User: What surface of this bacterial integron gene cassette protein does the minibinder cover?

Target: MNIFRSEPTSIAEWRQLVIEGQENAGFRLVEPVENYVVITLNAHTSNLAIASSVLAMDFLNYVHVKSNQHFQLLRTVGDQCLILAGLFPDRAKRKNVSADYFKNVGENAYYVLSFSAAPHQLDRSLFYQLFENFAELIEVLKAMRKLPACAH

Starting binder: MSEEEEEEEEEEREEMKKFLVKQAKTLLKKAKKEGDLELGVQAISLMLKAAAYGPDVVEEIFEEE

A model of the two together, with the target as the first chain:
């Protein structure tokens, strides 16, 4: 499902939407967090509506996921929960769970990343900030969803 | 199926979700104390099972026994 009247196709377009979302929600995200959200939305542009089915697929594959993929799995879970809770609250309702449930899953996925060894990057403080600000991120995305560029 | 039976099944599913989340929180606490990514993954998996709860999820949980 495309939630935009004109699909954003660049980092700059996504950043503008996220900035407007922050203004309408009344929150100011620190730059690393804002950058993460912008990059994450841009990376999922054509597949935002598939977030709930991808989350279910990750669940089914958990038993067979190699340990070297656990970091990527947790990051994907956090990102998809954020997108689902912020942009697609009706999908959370259809799965017979509250939006608070996906908030809890997503923020705790980032929490685990924040104390885990990240063998390739110094991202621990970023994931802790994503965890701490998860509720605010949801509100920014909800506010972004209400912008004129998005279908209501 | 009666409306009463549907309500009872929904309450049982909700109770299982709460139980899985409680177990996941215990694992998260331990994972943080030990810095253990695999325990953290297990905790998140339990929360995901709770979020997507259905008959198949319950069977998978008890098959680990």
């Amino acid at each position: 499902m495309n939630i935009f009247r004109s699909e954003p196709t660049s980092i700059a377009e996504w950043r503008q939407l996220v900035i407007e979302g922050q203004e309408n929600a009344g929150f100011r995200l620190v730059e690393p967090v804002e950058n993460y959200v912008v990059i994450t939305l841009n990376a999922h542009t054509s597949n935002l509506a598939i977030a709930s089915s991808v989350l279910a697929m990750d669940f089914l594959n958990y038993v067979h996921v190699k340990s070297n993929q656990h970091f990527q799995l947790l990051r994907t879970v956090g990102d998809q929960c954020l997108i689902l809770a912020g942009l697609f609250p009706d999908r959370a309702k259809r799965k017979n769970v509250s939006a608070d449930y996906f908030k809890n899953v997503g923020e705790n996925a980032y929490y685990v990343l924040s104390f885990s060894a990240a063998p390739h990057q110094l991202d621990r403080s970023l994931f802790y900030q994503l965890f701490e600000n998860f509720a605010e991120l949801i509100e920014v995305l909800k506010a972004m969803r209400k912008l004129p560029a998005c279908a209501h | 199926m009666s409306e009463e039976e549907e309500e009872e099944e929904e309450e049982e599913r909700e109770e299982m979700k709460k139980f899985l989340v409680k177990q996941a929180k215990t694992l998260l606490k331990k994972a943080k104390k030990e810095g253990d990514l695999e325990l953290g993954v297990q905790a998140i998996s339990l929360m995901l099972k709770a979020a997507a709860y259905g008959p198949d999820v319950v069977e998978e949980i008890f098959e680990e026994e």

Advisor: It covers a largely helical surface with hydrophobic and aromatic side chains, including target F59, Y62, L74, Y101, V105, Y111, V112 and F115, alongside polar H70, N104 and N108. The binder's second helix supplies most contacts, through L37, V41, I44, M47, L48 and A51. The structures here are computed, so every effect on binding is a prediction rather than a measurement.

User: Binder K49, in the second helix, has no consistent contact with the target. What does K49H do?

Advisor: It is predicted to destabilize the complex, and the mutant has no reliable pose. Histidine is shorter and mostly uncharged, but the contacts don't explain the loss. The starting design remains the current lead.

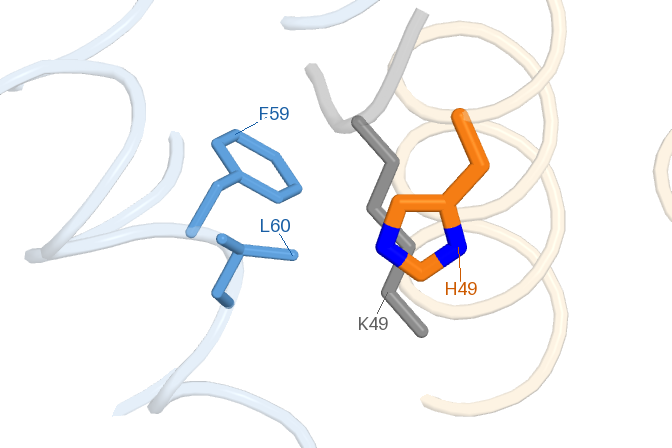
Binder swap K49H near target F59 and L60, with the old side chain gray, the new one orange and target residues blue. In every panel, a dashed line is a polar contact in that particular model; the text goes by what most predictions agree on, which may be fewer bonds.

User: Binder V41, in the same helix, rests against target Y62, H70 and L74. What about V41F?

Advisor: This mutant is far more likely to bind, by the model, and becomes the current lead. The pose shifts, and F41 meets target H70, L73 and L74. Binder L37 gains target L74, and binder P55 reaches target V97 and forms a backbone hydrogen bond with S98, while binder L28 loses most of its contact with target N108. The larger aromatic ring probably fills this mostly hydrophobic patch better than valine.

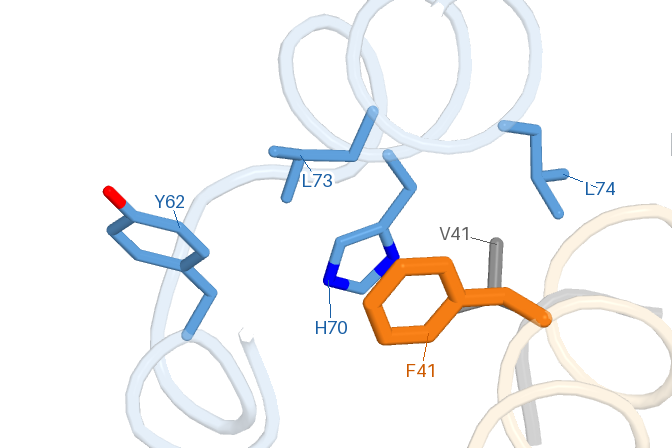
V41F with target Y62, H70, L73 and L74.

User: With F41 in place, binder D56 in the third helix just grazes target S98. How does D56E fare?

Advisor: The model makes it less likely to bind. E56 finds no lasting partner. Binder M47, P55 and V58 gain contacts with target V105, Y101 and N104 respectively, but the backbone bond between P55 and target S98 goes. The longer side chain may reseat this helix, though the contacts give no clear cause for the net loss.

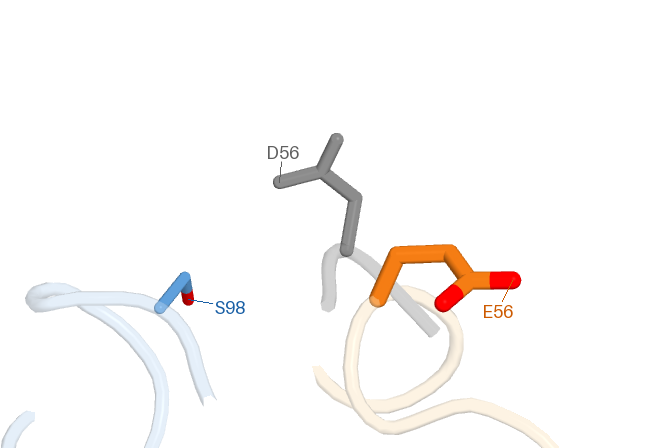
D56E beside target S98.

User: Binder E59 hydrogen-bonds to target S98 but sits near the like charge of target D100. And E59S?

Advisor: Destabilization of the complex is predicted. S59 only brushes target N104, and binder P55 loses its backbone bond to target S98. Farther off, binder A31 and K32 gain contacts with target F115 and Y111, and binder L37 trades target L74 for F71. Removing the repulsion apparently does not make up for the lost hydrogen bonds.

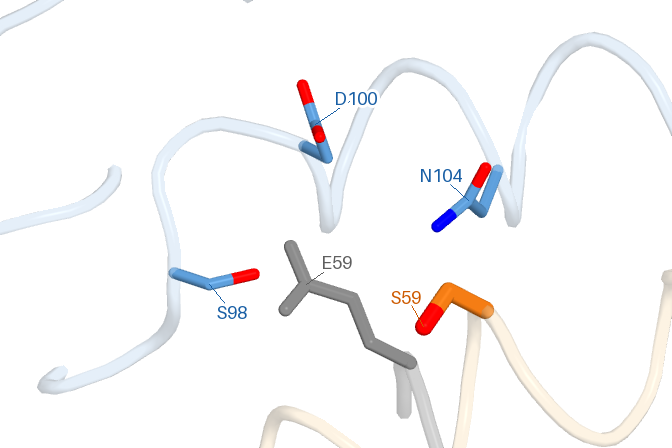
E59S with target S98, D100 and N104.

User: Binder L37 lies against target L74 and V112, while A52 has no regular partner. What if L37I and A52E come together?

Advisor: The pair is predicted to destabilize the complex greatly. I37 keeps V112 but exchanges L74 for S116, E52 finds no partner, and binder P55 loses its backbone bond. Isoleucine branches closer to the backbone and may fit less well, but the added charge could also contribute.

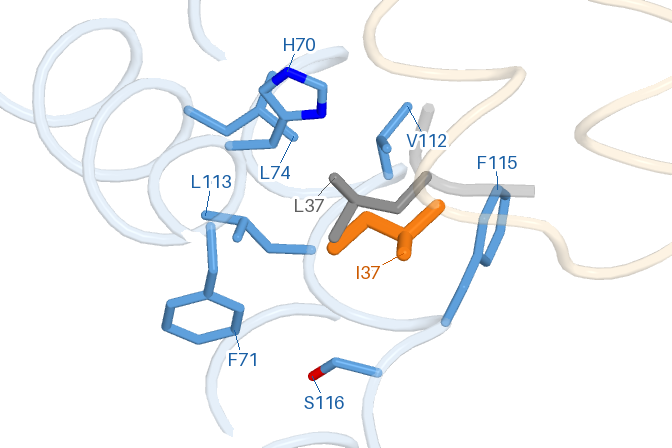
L37I among target H70, F71, L74, V112, L113, F115 and S116.

User: Suppose D56E and E59S are combined, replacing both the light touch and the hydrogen bond at target S98?

Advisor: Binding is less likely than for the current lead, by the model. E56 has no steady partner, S59 skims target N104, and binder L37 again moves from target L74 to F71. As with E59S alone, binder A31 and K32 gain contacts. Neither swap appears to rescue the other.

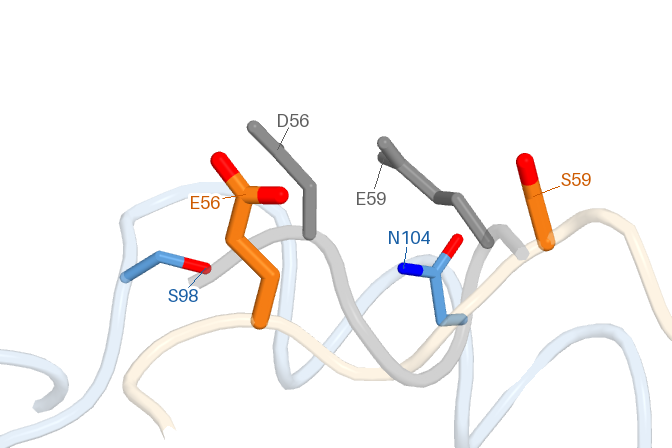
E59S and D56E near target S98 and N104, with the old binder laid onto the new pose.

User: Binder L28 lightly touches target N108. P55 sits against target V97, and its backbone hydrogen-bonds to S98. What comes of L28H with P55H?

Advisor: The mutant is much less likely to bind, by the model, and its placement is uncertain. Proline's compact ring may suit the start of the third helix beside the target's loop, but the two histidines' effects cannot be separated.

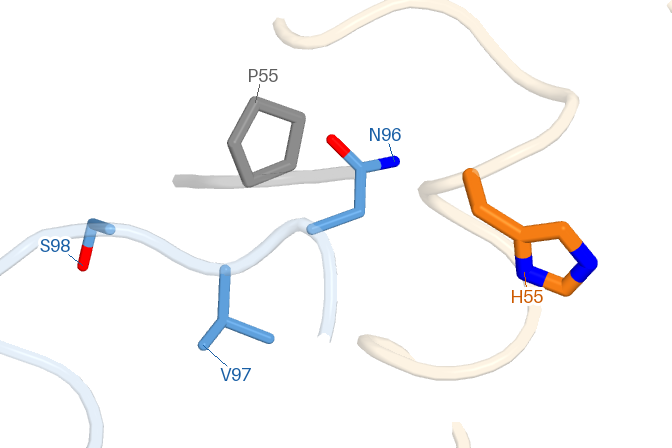
P55H near target N96, V97 and S98, laid onto the earlier design's pose.

User: Binder E38 both leans on target H70 and hydrogen-bonds to it. How does E38D compare?

Advisor: The prediction is a less stable complex. D38 keeps both interactions, and binder A31, K32 and L37 gain contacts, while P55 loses its backbone bond to target S98. The shorter acid may need the binder to shift to reach H70, and aspartate generally favors helices less than glutamate.

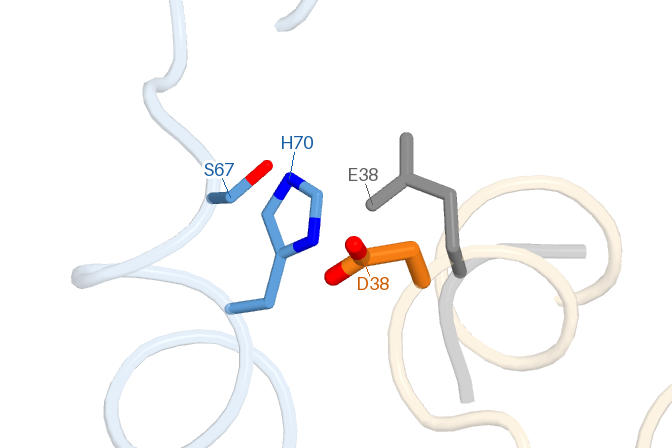
E38D with target S67 and H70.

User: Binder D36, in a loop, grazes target F115, and E59 bonds to target S98. What about D36E plus E59W?

Advisor: Together they are predicted to destabilize the complex severely. E36 brushes target F115 and S116, and W59 makes only glancing contact with N104. Binder M47 gains target V105, but the bonds from E59 and P55's backbone bond with S98 are lost. Like serine, tryptophan may be a poor substitute for glutamate here, although D36E could share the blame.

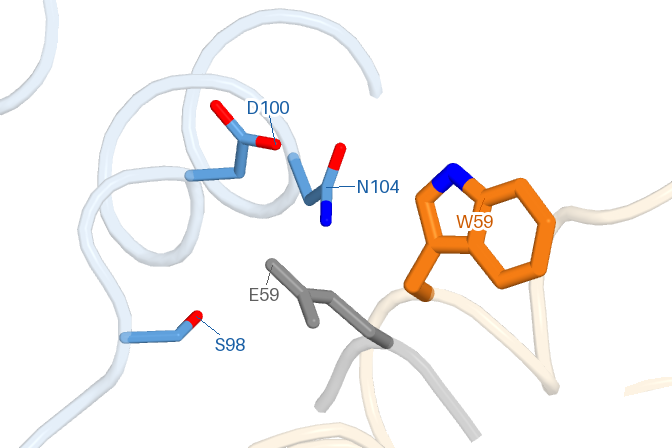
E59W with target S98, D100 and N104.

User: Binder A51 nestles against target Y101, and L37 against L74 and V112. What happens with L37T and A51E?

Advisor: The modelled chance of binding falls sharply, and no dependable pose emerges. Threonine offers less hydrophobic surface, while glutamate puts a charge where a methyl group met an aromatic ring. Either could be responsible.

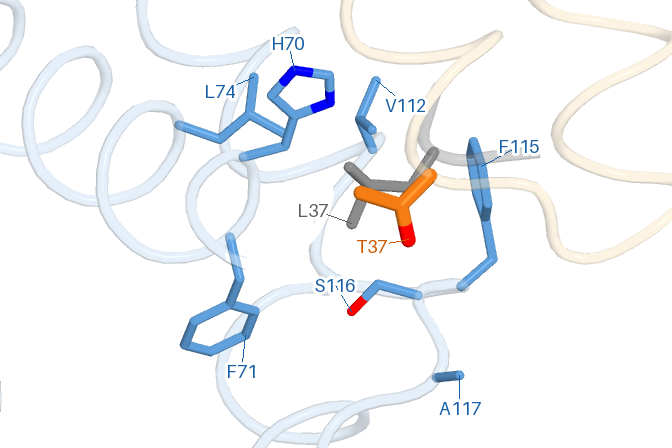
L37T among target H70, F71, L74, V112, F115, S116 and A117.

User: Binder A31, in the first helix, makes only slight contact with target F115. What does A31E do?

Advisor: This single swap is predicted to destabilize the complex greatly, leaving no convincing arrangement of the chains. A light contact can still mark a tight space, and a larger, charged side chain probably fits poorly beside that hydrophobic ring.

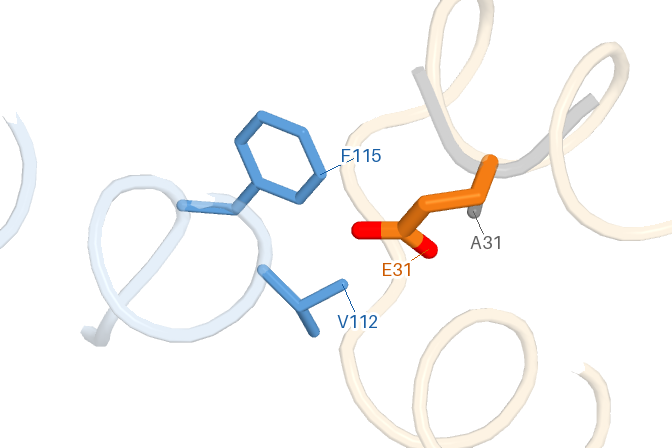
A31E near target V112 and F115, laid onto the earlier design's pose.

User: In the current lead, binder K49 rests on target L60, and A51 on Y101. How do K49I and A51G fare together?

Advisor: They leave the design less likely to bind, by the model. Both contacts dwindle to a light touch, and binder P55's backbone bond disappears. Isoleucine lacks lysine's reach, and glycine removes a methyl group and tends to loosen helices, so both may cost something.

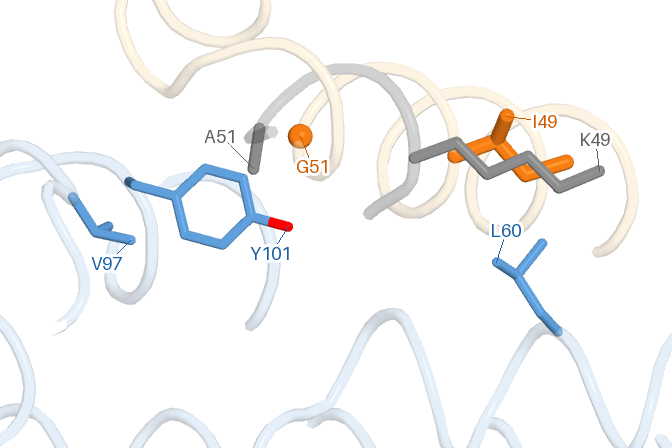
A51G and K49I with target L60, V97 and Y101.

User: What about L37I with K49E, replacing the side chains that meet target L74 and V112, and target L60?

Advisor: A large loss of complex stability is predicted. I37 touches target F71, L74 and S116 but leaves V112, and E49 has no steady contact. Since L74 is retained here, losing it cannot explain both isoleucine mutants. Altered shape at binder position 37 and charge reversal at 49 are both plausible causes.

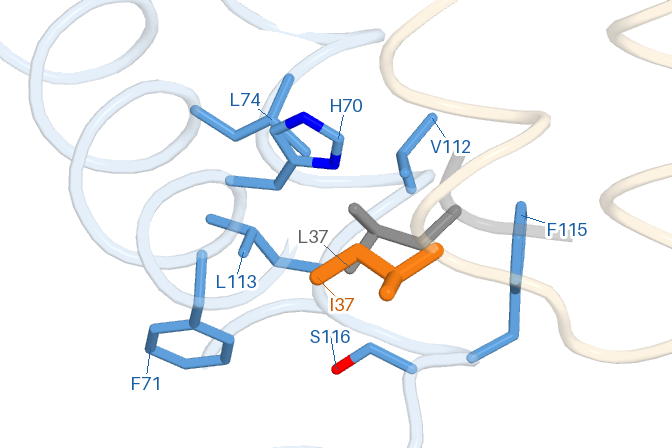
L37I with target H70, F71, L74, V112, L113, F115 and S116.

User: Binder K32 lies along target Y111 and F115, and F41 against H70, L73 and L74. What is the effect of K32F with F41L?

Advisor: By the model, the mutant is far less likely to bind, and its pose is unresolved. Leucine may underfill the patch, as valine seems to, while phenylalanine lacks lysine's flexibility and positive charge beside the target's rings. Neither effect is isolated.

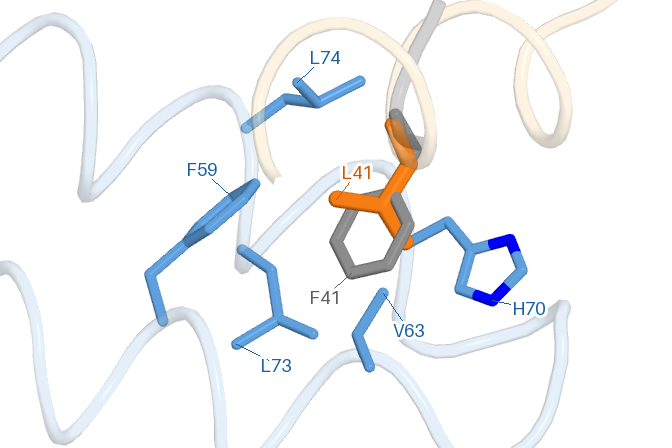
F41L with target F59, V63, H70, L73 and L74.

User: Binder F62, in the third helix, contacts target N104 and N108, while L37 meets L74 and V112. And L37K with F62W?

Advisor: That combination is predicted to destabilize the complex substantially. K37 abandons the hydrophobic pair for target S116, and W62 meets Y101 and N104. Binder P55 slides from target V97 to N96, and binder V58 loses target Y101, despite gains by binder L28 and M47. Lysine may be too polar for its site, and tryptophan may crowd the third helix.

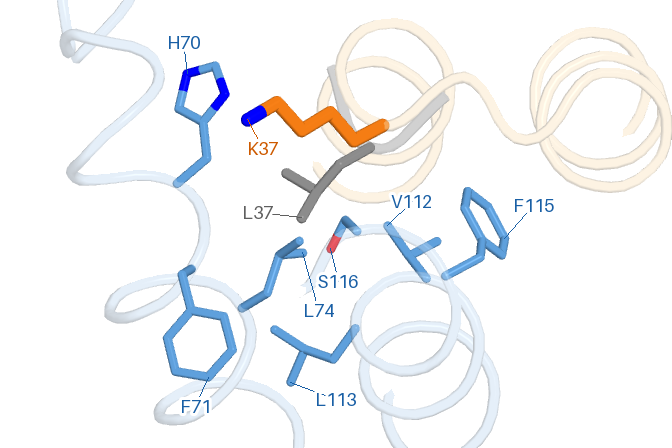
L37K among target H70, F71, L74, V112, L113, F115 and S116.

User: Midway along the second helix, binder I44 contacts target L74 and N108, and L48 contacts V105. What follows from I44T and L48R?

Advisor: Binding becomes far less likely in the model, with no trustworthy pose. The swaps put a hydroxyl and a charge into the hydrophobic center of the interface, where burying either is probably costly.

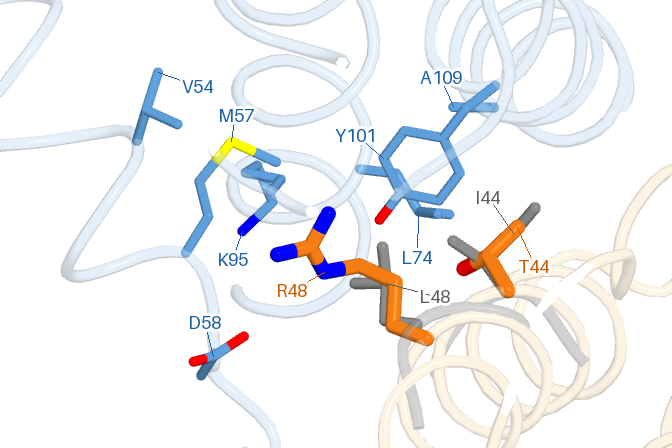
I44T and L48R with target V54, M57, D58, L74, K95, Y101 and A109, laid onto the earlier design's pose.

User: Binder D36 skims target F115, next to L37 on L74 and V112. How about D36I and L37N?

Advisor: The predicted result is a greatly destabilized complex, whose geometry is uncertain. Asparagine is a polar replacement for leucine, and isoleucine removes an aspartate that may cap the second helix. Their separate contributions are unknown.

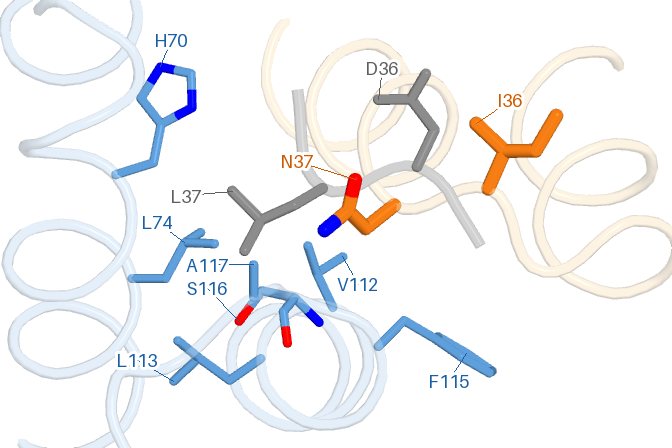
L37N and D36I with target H70, L74, V112, L113, F115, S116 and A117.

User: Binder D56 brushes target S98, and F62 lies against N104 and N108. What do D56E and F62A do together?

Advisor: They are predicted to stabilize the complex, and this mutant becomes the current lead. E56 has no steady partner, and A62 keeps target N104. As with D56E alone, binder M47, P55 and V58 gain target V105, Y101 and N104, and P55's backbone bond is lost. Because D56E alone is unfavorable, F62A makes the difference in this background. A small side chain may suit the polar asparagines better than a bulky ring, though F62A alone is untested.

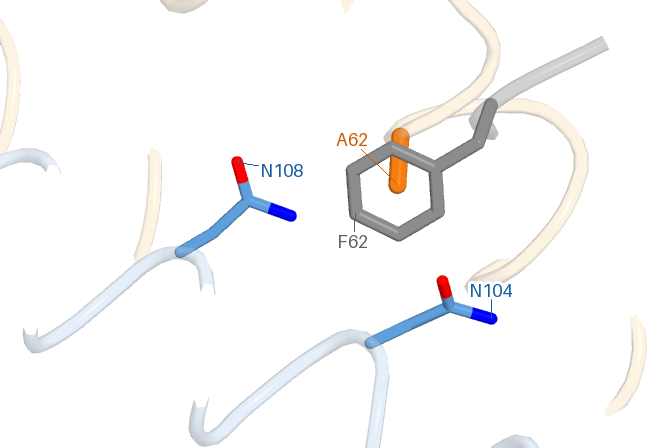
F62A with target N104 and N108.

User: In this lead, binder V58 touches target Y101, N104 and V105, while V21 in the first helix has no consistent contact. What about V21W with V58A?

Advisor: The pair is much less likely to bind, by the model. The pose shifts, W21 meets target Y101 and N104, and A58 has no steady partner. Binder L28 and A31 gain contacts, but K32 loses its hydrogen bond to target N108, and F41 and L48 lose target L60 and M57 respectively. Tryptophan may intrude where valine 58 fitted, though either swap could drive the loss.

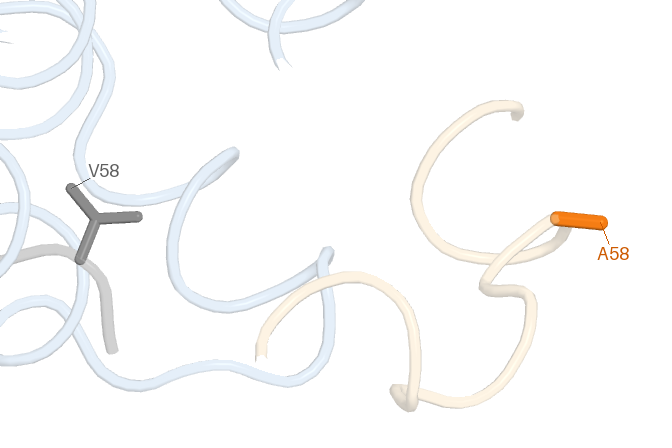
V58A, with the old binder laid onto the new pose and no target residue close enough to draw.

User: Which design comes out best overall?

Advisor: The one carrying V41F, D56E and F62A. It has a confidently modelled interface and is predicted to be far more likely to bind than the start.

Final binder: MSEEEEEEEEEEREEMKKFLVKQAKTLLKKAKKEGDLELGFQAISLMLKAAAYGPEVVEEIAEEE

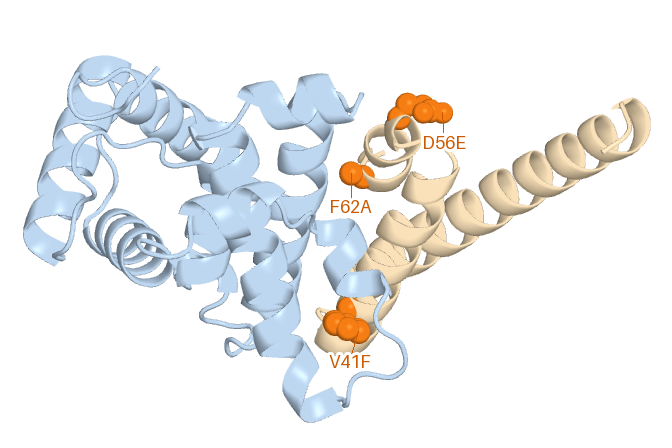
The final complex, with the target pale blue, the binder pale orange and side chains that differ from the start as orange spheres.

User: So what does this target want from a binder?

Advisor: The predictions favor a hydrophobic second helix. Binder F41 supplies a large ring against target L60, V65, H70 and L74, with L37 and I44 also on L74, and M47 and L48 on V105. Around that core, binder E38 hydrogen-bonds to target H70, and binder K32 bonds to target N108 while lying along Y111 and F115. In the third helix, compact P55 and V58 cover target V97, Y101, N104 and V105, and alanine is preferred at 62 when paired with E56.

The predictions disfavor glutamate at binder position 31, aspartate at 38, histidine at 49 and serine at 59, even though E59 sits near target D100. Replacing L37, or adding polarity at 44, 48 or 51, also looks unfavorable, but that evidence comes entirely from paired swaps.